Editing an antibody Fv against the phosphocarrier protein HPr

The target is HPr from Bacillota, a small phosphocarrier protein of the bacterial sugar phosphotransferase system.

Target sequence: MVEQNVIVKNETGLHARPAASLVQFVKNFDGKVELIKDGKTANAKSIFNVMALGISQDTEVTVRLDGENEEENLKKLVEFIENLED

Starting Fv: VH: EVQLVQSGAEVKKPGSSVKVSCKASGYTFTDYSMHWVRQAPGQGLEWIGEIFPNNGNTNYNQKFKDRATLTVDKSTSTAYMELSSLRSEDTAVYYCARQDLDENGRSYLGIWGQGTLVTVSS VL: DIQMTQSPSSVSASVGDRVTITCKASQGDIKFLAWYQQKPGKSPKLLIYAAGNLHSGVPSRFSDSGSGTDFTLTISSLQPEDFATYFCQQHYGSSLTFGGGTKVEIK

Here is the predicted structure of the unmutated complex.
Amino acid sequence: MVEQNVIVKNETGLHARPAASLVQFVKNFDGKVELIKDGKTANAKSIFNVMALGISQDTEVTVRLDGENEEENLKKLVEFIENLED
Amino acid sequence: EVQLVQSGAEVKKPGSSVKVSCKASGYTFTDYSMHWVRQAPGQGLEWIGEIFPNNGNTNYNQKFKDRATLTVDKSTSTAYMELSSLRSEDTAVYYCARQDLDENGRSYLGIWGQGTLVTVSS
Amino acid sequence: DIQMTQSPSSVSASVGDRVTITCKASQGDIKFLAWYQQKPGKSPKLLIYAAGNLHSGVPSRFSDSGSGTDFTLTISSLQPEDFATYFCQQHYGSSLTFGGGTKVEIK
Repeated sequence: MVEQNVIVKNETGLHARPAASLVQFVKNFDGKVELIKDGKTANAKSIFNVMALGISQDTEVTVRLDGENEEENLKKLVEFIENLED
Repeated sequence: EVQLVQSGAEVKKPGSSVKVSCKASGYTFTDYSMHWVRQAPGQGLEWIGEIFPNNGNTNYNQKFKDRATLTVDKSTSTAYMELSSLRSEDTAVYYCARQDLDENGRSYLGIWGQGTLVTVSS
Repeated sequence: DIQMTQSPSSVSASVGDRVTITCKASQGDIKFLAWYQQKPGKSPKLLIYAAGNLHSGVPSRFSDSGSGTDFTLTISSLQPEDFATYFCQQHYGSSLTFGGGTKVEIK
């Protein structure tokens, strides 16, 4: 299990279209993929779970992975989130 | 069949509160957000807010933030909208609606309740 | 917040007419526009979501076009059952915004 903090920079944060992009990106990751904010955890493979966190622009979120290739997948996901577009 | 069934019409006095229920069936209640929208007689649609049943988080239209409270009861798959300090201009039909998203994150309100008329009068 | 300006507020038309309704967003490159039909005493009904995706059971005489800030709903040949009020709706971030509505009335 690995985790890292990342700042969501896009204007709309993790709502609707960016949330859908995130879910598609991690859809085939092995194991658990989780987003954590203010003690609340979301399954990153579930779009309404992600949206329920209320992640807005400039919000720091914790990314947690537990599965095969978790270290490589963490690096990919952190980069993906840092480069999210609306 | 996916359905949203709302509580019956209410008549309220100014200054009181109303709590409208919306019972969901035919889908996993915690997998979707629920919106509340109202429509005054002869007027357009006005968004009140949204609740995520999975964790209880809400987003409110700023206009209603101080008076509206959205809640859920996961055990009965029921959403609630409470509006306090009622005024005559709050007379409207109140709808619950489930948000749907397609695979590209395109959002729409695909399933609507039948509406609940709330009348605020002396 | 994105404001949606819908026009006209009403239109009088005859069966068989082509009717065009417009919505203009105050900003942005809008990709999440939906159109709803509402008949008196009924809940709104989804017609089109995400520009060009007809909801199940919606007749092909309904179409939409537009991008960026300007969007249209077209009814190519108005039928008796199409006399209703129509709303556009967008979703940006955590906010939903509806247009003011367009009432389509029999002439």

The site is mostly helical. Ile47, Phe48, Met51 and Ala52 form a hydrophobic patch, which continues across Ala16, Ala20 and Val23 and is bordered by Glu11, Thr12, His15, Arg17, Gln24 and Lys40.

Antibody residues are marked heavy or light and numbered sequentially along each chain; unmarked residues are HPr's. All structures and outcomes here are computed predictions about the interface, not measurements. Each round edits the template, meaning the best design so far.

1. Heavy glutamine 99, which rests against Phe48, goes to leucine. For binding HPr, this presumably makes the antibody superior to the starting template, and the edit is kept. Leucine meets the same ring, so the likely gain is a nonpolar side chain suiting it better than an amide.

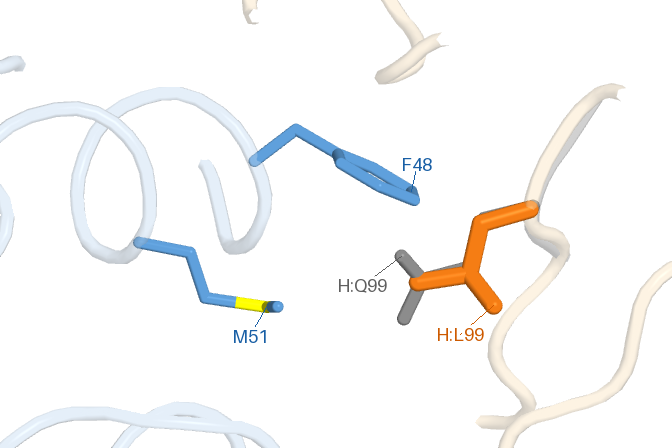
Heavy glutamine 99 to leucine near Phe48 and Met51, with the old side chain gray, the new one orange and target residues blue. Here and below, any dashes link polar atoms that lie close in one sampled model; a bond that most other predictions lack is treated as absent in the text.

2. This round pairs heavy tyrosine 32 to histidine with heavy glycine 105 to valine. The tyrosine lies against Phe48, while the glycine grazes Ala16, Arg17 and Ala20. Predicted affinity is far lower than the template's. Valine settles on Ala16 and Ala20, but histidine hardly reaches Phe48, heavy Leu101 loses Ala16 and light Tyr92 stops packing against Glu11. Those losses probably outweigh the gain.

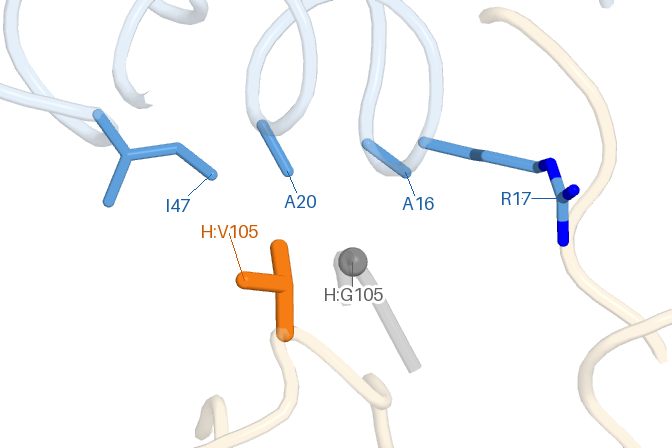
Heavy glycine 105 to valine, with Ala16, Arg17, Ala20 and Ile47.

3. Next come heavy asparagine 55 to aspartate and light tyrosine 92 to glutamate. The asparagine hydrogen-bonds to the Ala52 backbone; the tyrosine bonds to Glu11 and touches Thr12. Together the edits greatly weaken predicted binding. No reliable pose emerges, though an acid near Glu11 and a lost hydrogen-bond donor near Ala52 are both plausible costs.

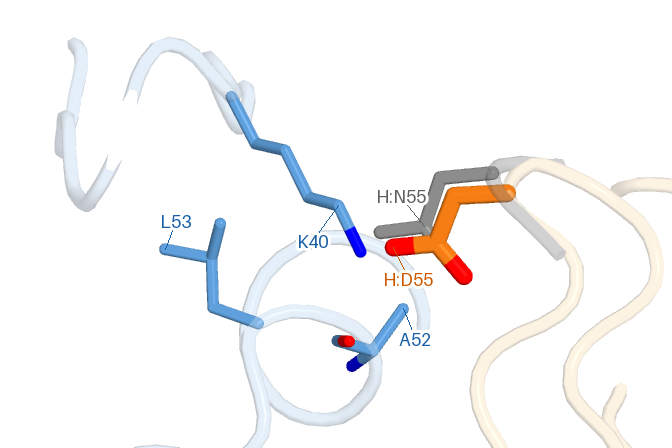
Heavy asparagine 55 to aspartate, with Lys40, Ala52 and Leu53.

4. Heavy asparagine 104, which only skims Arg17 and Ala20, goes to aspartate. The computed verdict is neutral for binding, so the template stays. Aspartate is just as peripheral, apparently too loosely placed to profit from the charge on Arg17.

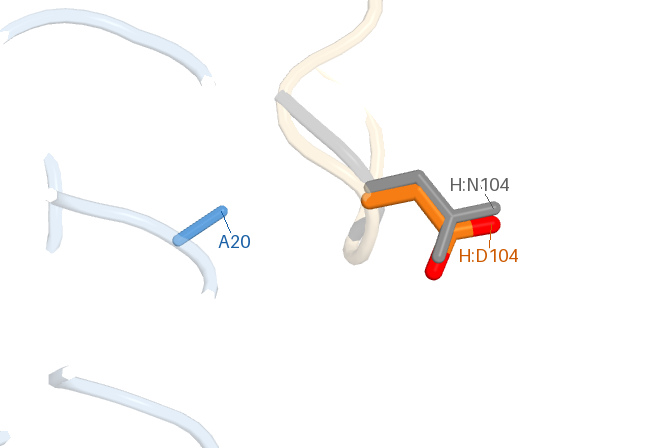
Heavy asparagine 104 to aspartate, beside Ala20.

5. Heavy phenylalanine 52 goes to asparagine and heavy leucine 99 to isoleucine. Both old residues contact Phe48, and the phenylalanine also covers Met51 and Ala52. With these edits, binding is expected to drop sharply. The complex cannot be modelled confidently. Losing the aromatic cover is a reasonable suspect, but isoleucine's different branching may also matter.

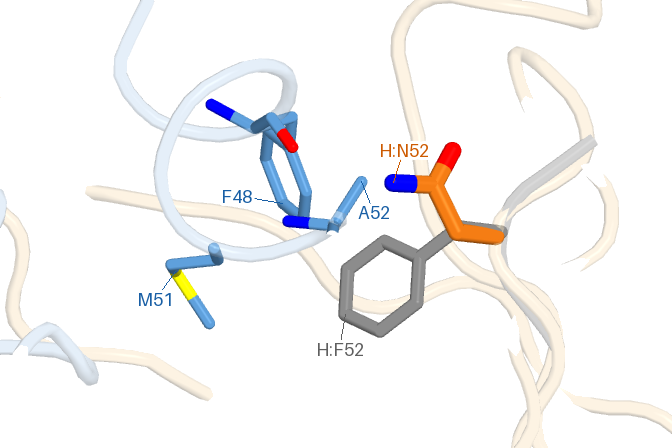
Heavy phenylalanine 52 to asparagine, laid onto the template's pose by Phe48, Met51 and Ala52.

6. The edits are heavy aspartate 31 to isoleucine and heavy tyrosine 32 to phenylalanine. The aspartate brushes Phe48, and the tyrosine sits against it. The pair presumably makes a far poorer binder than the template. Its placement is uncertain, so contacts cannot explain why this more hydrophobic loop fares badly.

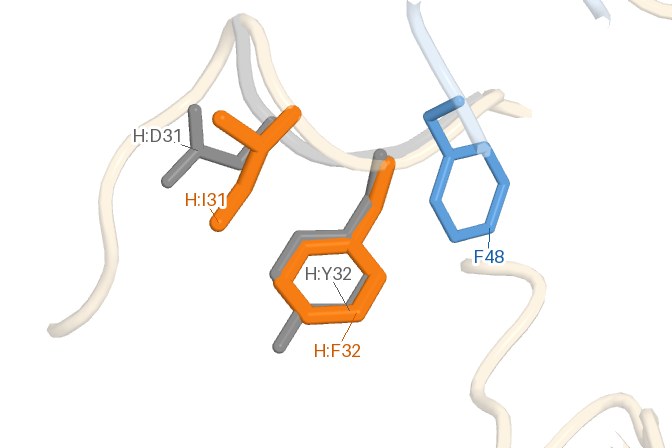
Heavy aspartate 31 to isoleucine and heavy tyrosine 32 to phenylalanine, laid onto the template's pose by Phe48.

7. Heavy tyrosine 32, on Phe48, goes to leucine, while light glycine 93, just reaching Thr12 and His15, goes to histidine. Modelled affinity is lower than the template's. Histidine meets Glu11 and Thr12, but light Tyr92 loses its Glu11 packing, leucine only grazes Phe48 and heavy Ser33 comes off that ring. A looser hold on Phe48 may be the larger cost.

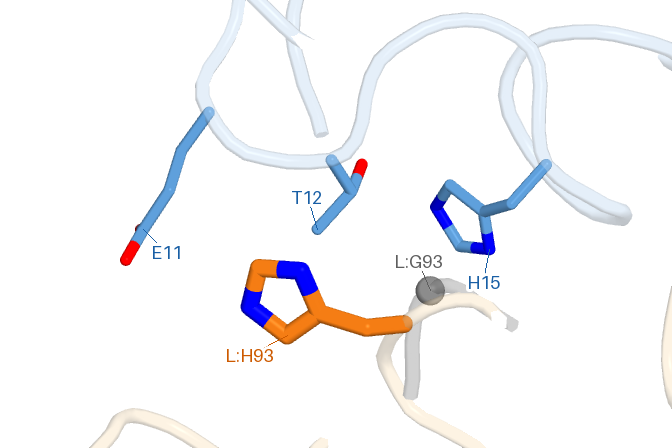
Light glycine 93 to histidine, with Glu11, Thr12 and His15.

8. Heavy phenylalanine 52 to isoleucine comes with heavy glutamate 103 to arginine. The ring spans Phe48, Met51 and Ala52; the glutamate sits at the fringe of Ala20 and Gln24. The edits severely weaken computed binding and leave no dependable pose. As in round 5, removing the ring may be responsible, but neither round tests that alone.

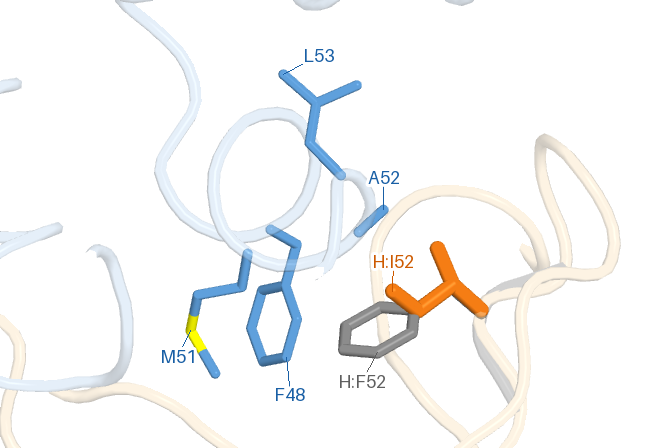
Heavy phenylalanine 52 to isoleucine, laid onto the template's pose by Phe48, Met51, Ala52 and Leu53.

9. Heavy leucine 99 goes to arginine and heavy leucine 101 to alanine. Both leucines touch Phe48, and the second also reaches Ala16, Ile47 and Met51. The predicted verdict is strongly destabilizing for binding. There is no trustworthy pose, but adding a charge at the hydrophobic patch while trimming its cover is probably costly.

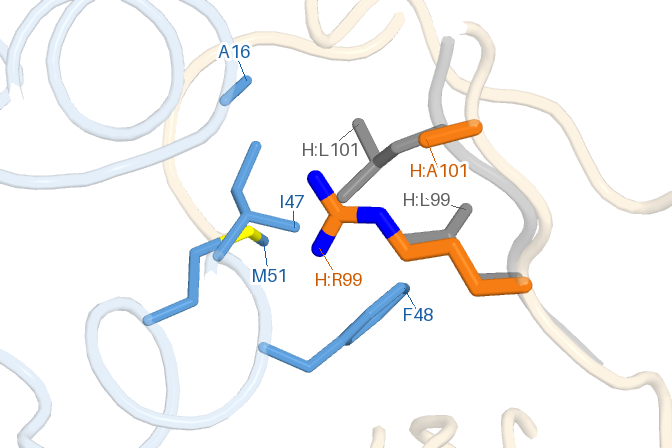
Heavy leucine 99 to arginine and heavy leucine 101 to alanine, laid onto the template's pose by Ala16, Ile47, Phe48 and Met51.

10. Heavy leucine 101, spanning Ala16, Ile47, Phe48 and Met51, goes to aspartate. If this edit is applied, predicted binding goes down. Aspartate keeps only Ile47, and heavy Tyr32 and heavy Ser33 leave Phe48. New contacts, including heavy Asn54 on Phe48 and a hydrogen bond from heavy Asn104 to Gln24, seem unable to replace the lost nonpolar packing.

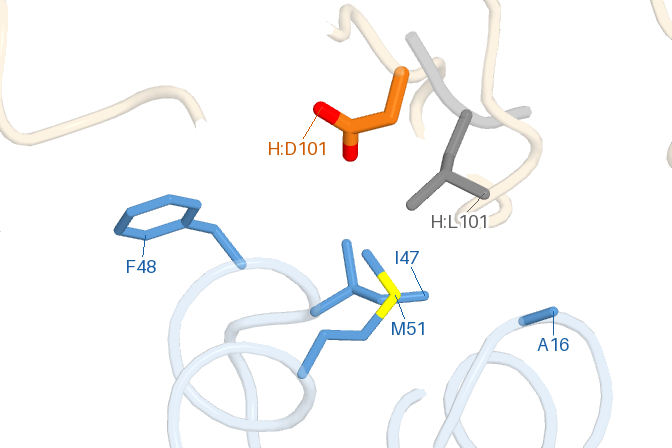
Heavy leucine 101 to aspartate, with Ala16, Ile47, Phe48 and Met51.

11. Heavy leucine 101 to aspartate, on that same patch, is now paired with heavy serine 107 to leucine. The serine has no consistent target contact. This presumably makes the binder superior to the template, and both edits carry forward. Heavy Leu107 takes over Ala16, Ile47 and Met51, while the aspartate touches Ile47 and Phe48. Light Phe32 and light His91 close on Ala16, though heavy Asn57 loses its Lys40 hydrogen bond. Comparison with round 10 credits the new leucine, probably for restoring hydrophobic cover from another position.

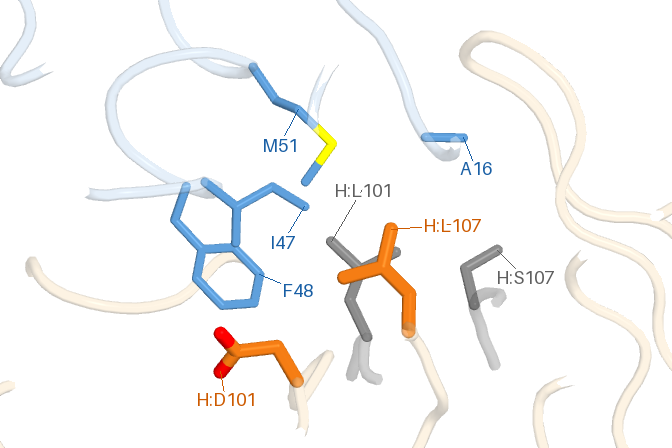
Heavy leucine 101 to aspartate and heavy serine 107 to leucine, with Ala16, Ile47, Phe48 and Met51.

12. Heavy glycine 105 goes to tyrosine and light isoleucine 30 to arginine. The glycine skims Ala20, Gln24 and Ile47; the isoleucine makes no lasting contact. Predicted affinity is higher, and both edits join the template. Tyrosine lies across Ala20, Val23, Gln24 and Ile47, plausibly filling space that glycine leaves open. The new arginine has no stable target partner, but light Asp29 gains a salt bridge to Arg17, and light Lys31 no longer crowds that like charge. Either edit could contribute.

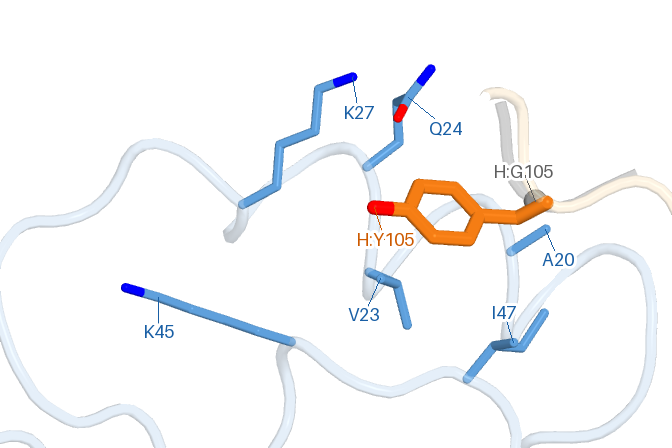
Heavy glycine 105 to tyrosine, with Ala20, Val23, Gln24 and Ile47.

13. Heavy leucine 107, covering Ala16, Ile47 and Met51, goes back to serine. The edit weakens modelled binding. Serine holds none of those contacts, and Phe48 trades heavy Tyr32, Ser33 and Leu99 for heavy Phe52 and Asn54. The leucine thus appears both to cover the patch and to support the packing next door.

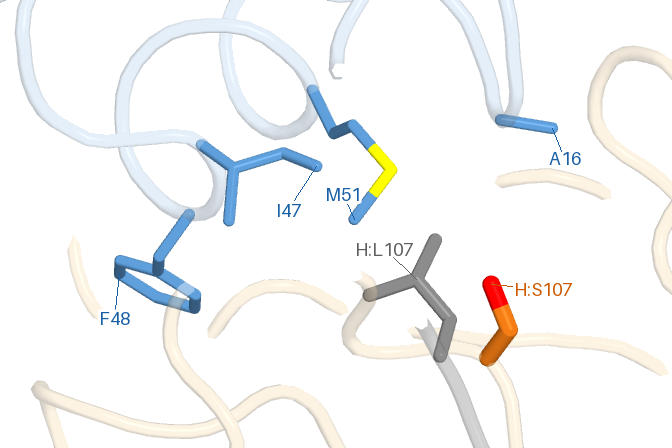
Heavy leucine 107 to serine, with Ala16, Ile47, Phe48 and Met51.

14. Heavy aspartate 101, on Ile47 and Phe48, goes to isoleucine. Heavy tyrosine 105, on Ala20, Val23, Gln24 and Ile47, goes to histidine. The computed verdict is destabilizing for binding. Isoleucine adds no partners, histidine keeps only Ala20 and Val23, and heavy Leu107 loses Ala16. The smaller ring's shorter reach is a likely factor, though it is not isolated.

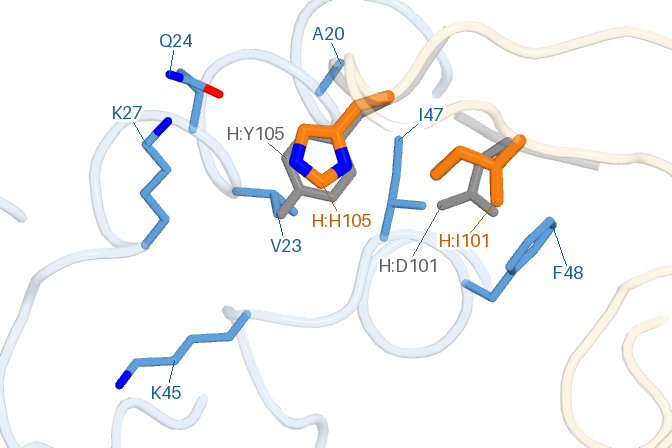
Heavy aspartate 101 to isoleucine and heavy tyrosine 105 to histidine, with Ala20, Val23, Gln24, Ile47 and Phe48.

15. Heavy leucine 107 to serine is combined with light glycine 93 to serine. The leucine covers Ala16, Ile47 and Met51; the glycine brushes Thr12, His15 and Ala16. With both applied, binding is expected to fall. Light Ser93 picks up Thr12, but the losses and the Phe48 rearrangement of round 13 recur, and a small gain at the rim apparently cannot offset them.

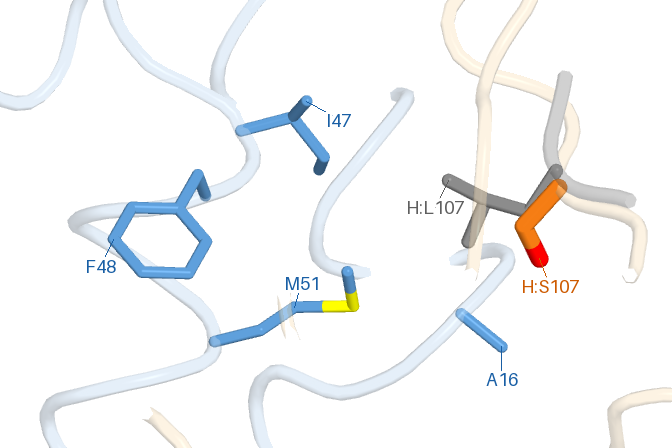
Heavy leucine 107 to serine, beside Ala16, Ile47, Phe48 and Met51.

16. Heavy asparagine 57, hydrogen-bonded to the Ala52 backbone, goes to leucine. Predicted binding is on par with the template, which stays unchanged. Leucine rests against Ala52 and Gly54, suggesting a roughly even trade of a hydrogen bond for packing.

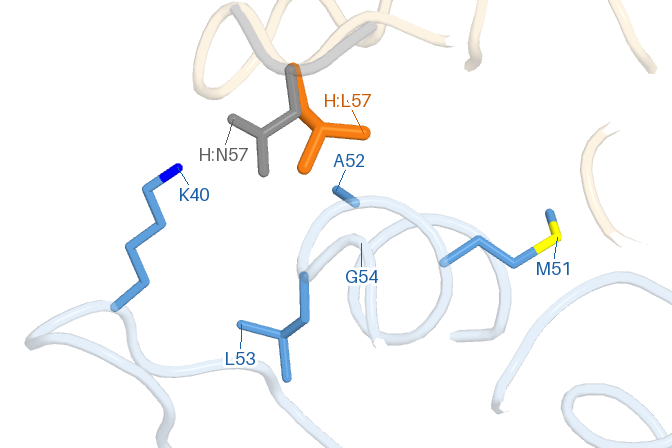
Heavy asparagine 57 to leucine, with Lys40, Ala52 and Gly54.

17. Heavy leucine 107, on Ala16, Ile47 and Met51, goes to serine, and light glycine 93, grazing Thr12, His15 and Ala16, goes to threonine. Computed affinity is far lower than the template's. Serine hardly reaches Ala16, Phe48 changes partners as in round 13, and heavy Arg106 meets Ile47. Threonine seems to deepen the loss, but its glancing contacts do not show why.

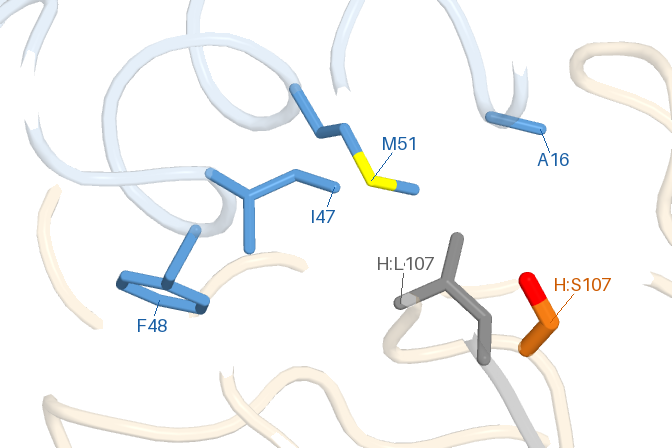
Heavy leucine 107 to serine, near Ala16, Ile47, Phe48 and Met51.

The best design overall is the round 12 template, predicted to bind far better than the start. It carries heavy Leu99, Asp101, Tyr105 and Leu107, plus light Arg30.

Final Fv: VH: EVQLVQSGAEVKKPGSSVKVSCKASGYTFTDYSMHWVRQAPGQGLEWIGEIFPNNGNTNYNQKFKDRATLTVDKSTSTAYMELSSLRSEDTAVYYCARLDDDENYRLYLGIWGQGTLVTVSS VL: DIQMTQSPSSVSASVGDRVTITCKASQGDRKFLAWYQQKPGKSPKLLIYAAGNLHSGVPSRFSDSGSGTDFTLTISSLQPEDFATYFCQQHYGSSLTFGGGTKVEIK

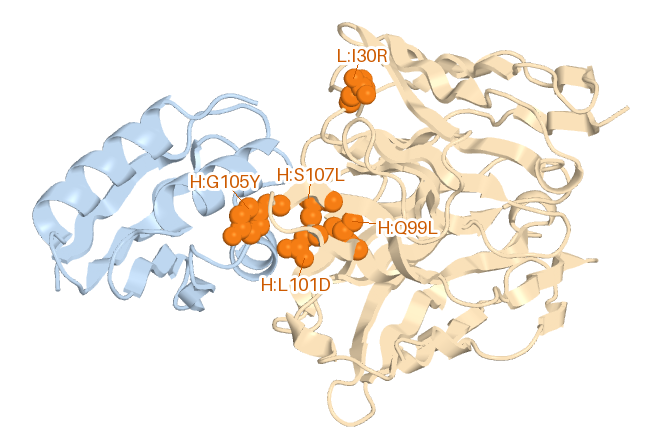
The final complex, with HPr pale blue, the antibody pale orange and side chains that differ from the start as orange spheres.

The predictions favor broad nonpolar cover of HPr's hydrophobic patch. The clearest cases are leucine at heavy 99 against Phe48 and, alongside heavy Asp101, leucine at heavy 107 over Ala16, Ile47 and Met51. Paired edits also point to large aromatics: heavy Tyr105 across Ala20, Val23, Gln24 and Ile47, heavy Tyr32 on Phe48, and heavy Phe52 on Met51 and Ala52.

At the rim, the favored design has heavy Asn55 bonding to the Ala52 backbone, light Tyr92 on Thr12 and an acid, light Asp29, facing Arg17. Heavy 57 tolerates leucine and heavy 104 tolerates aspartate. The predictions argue against shrinking the aromatics or putting small or charged side chains over the hydrophobic patch, unless another residue takes over the cover.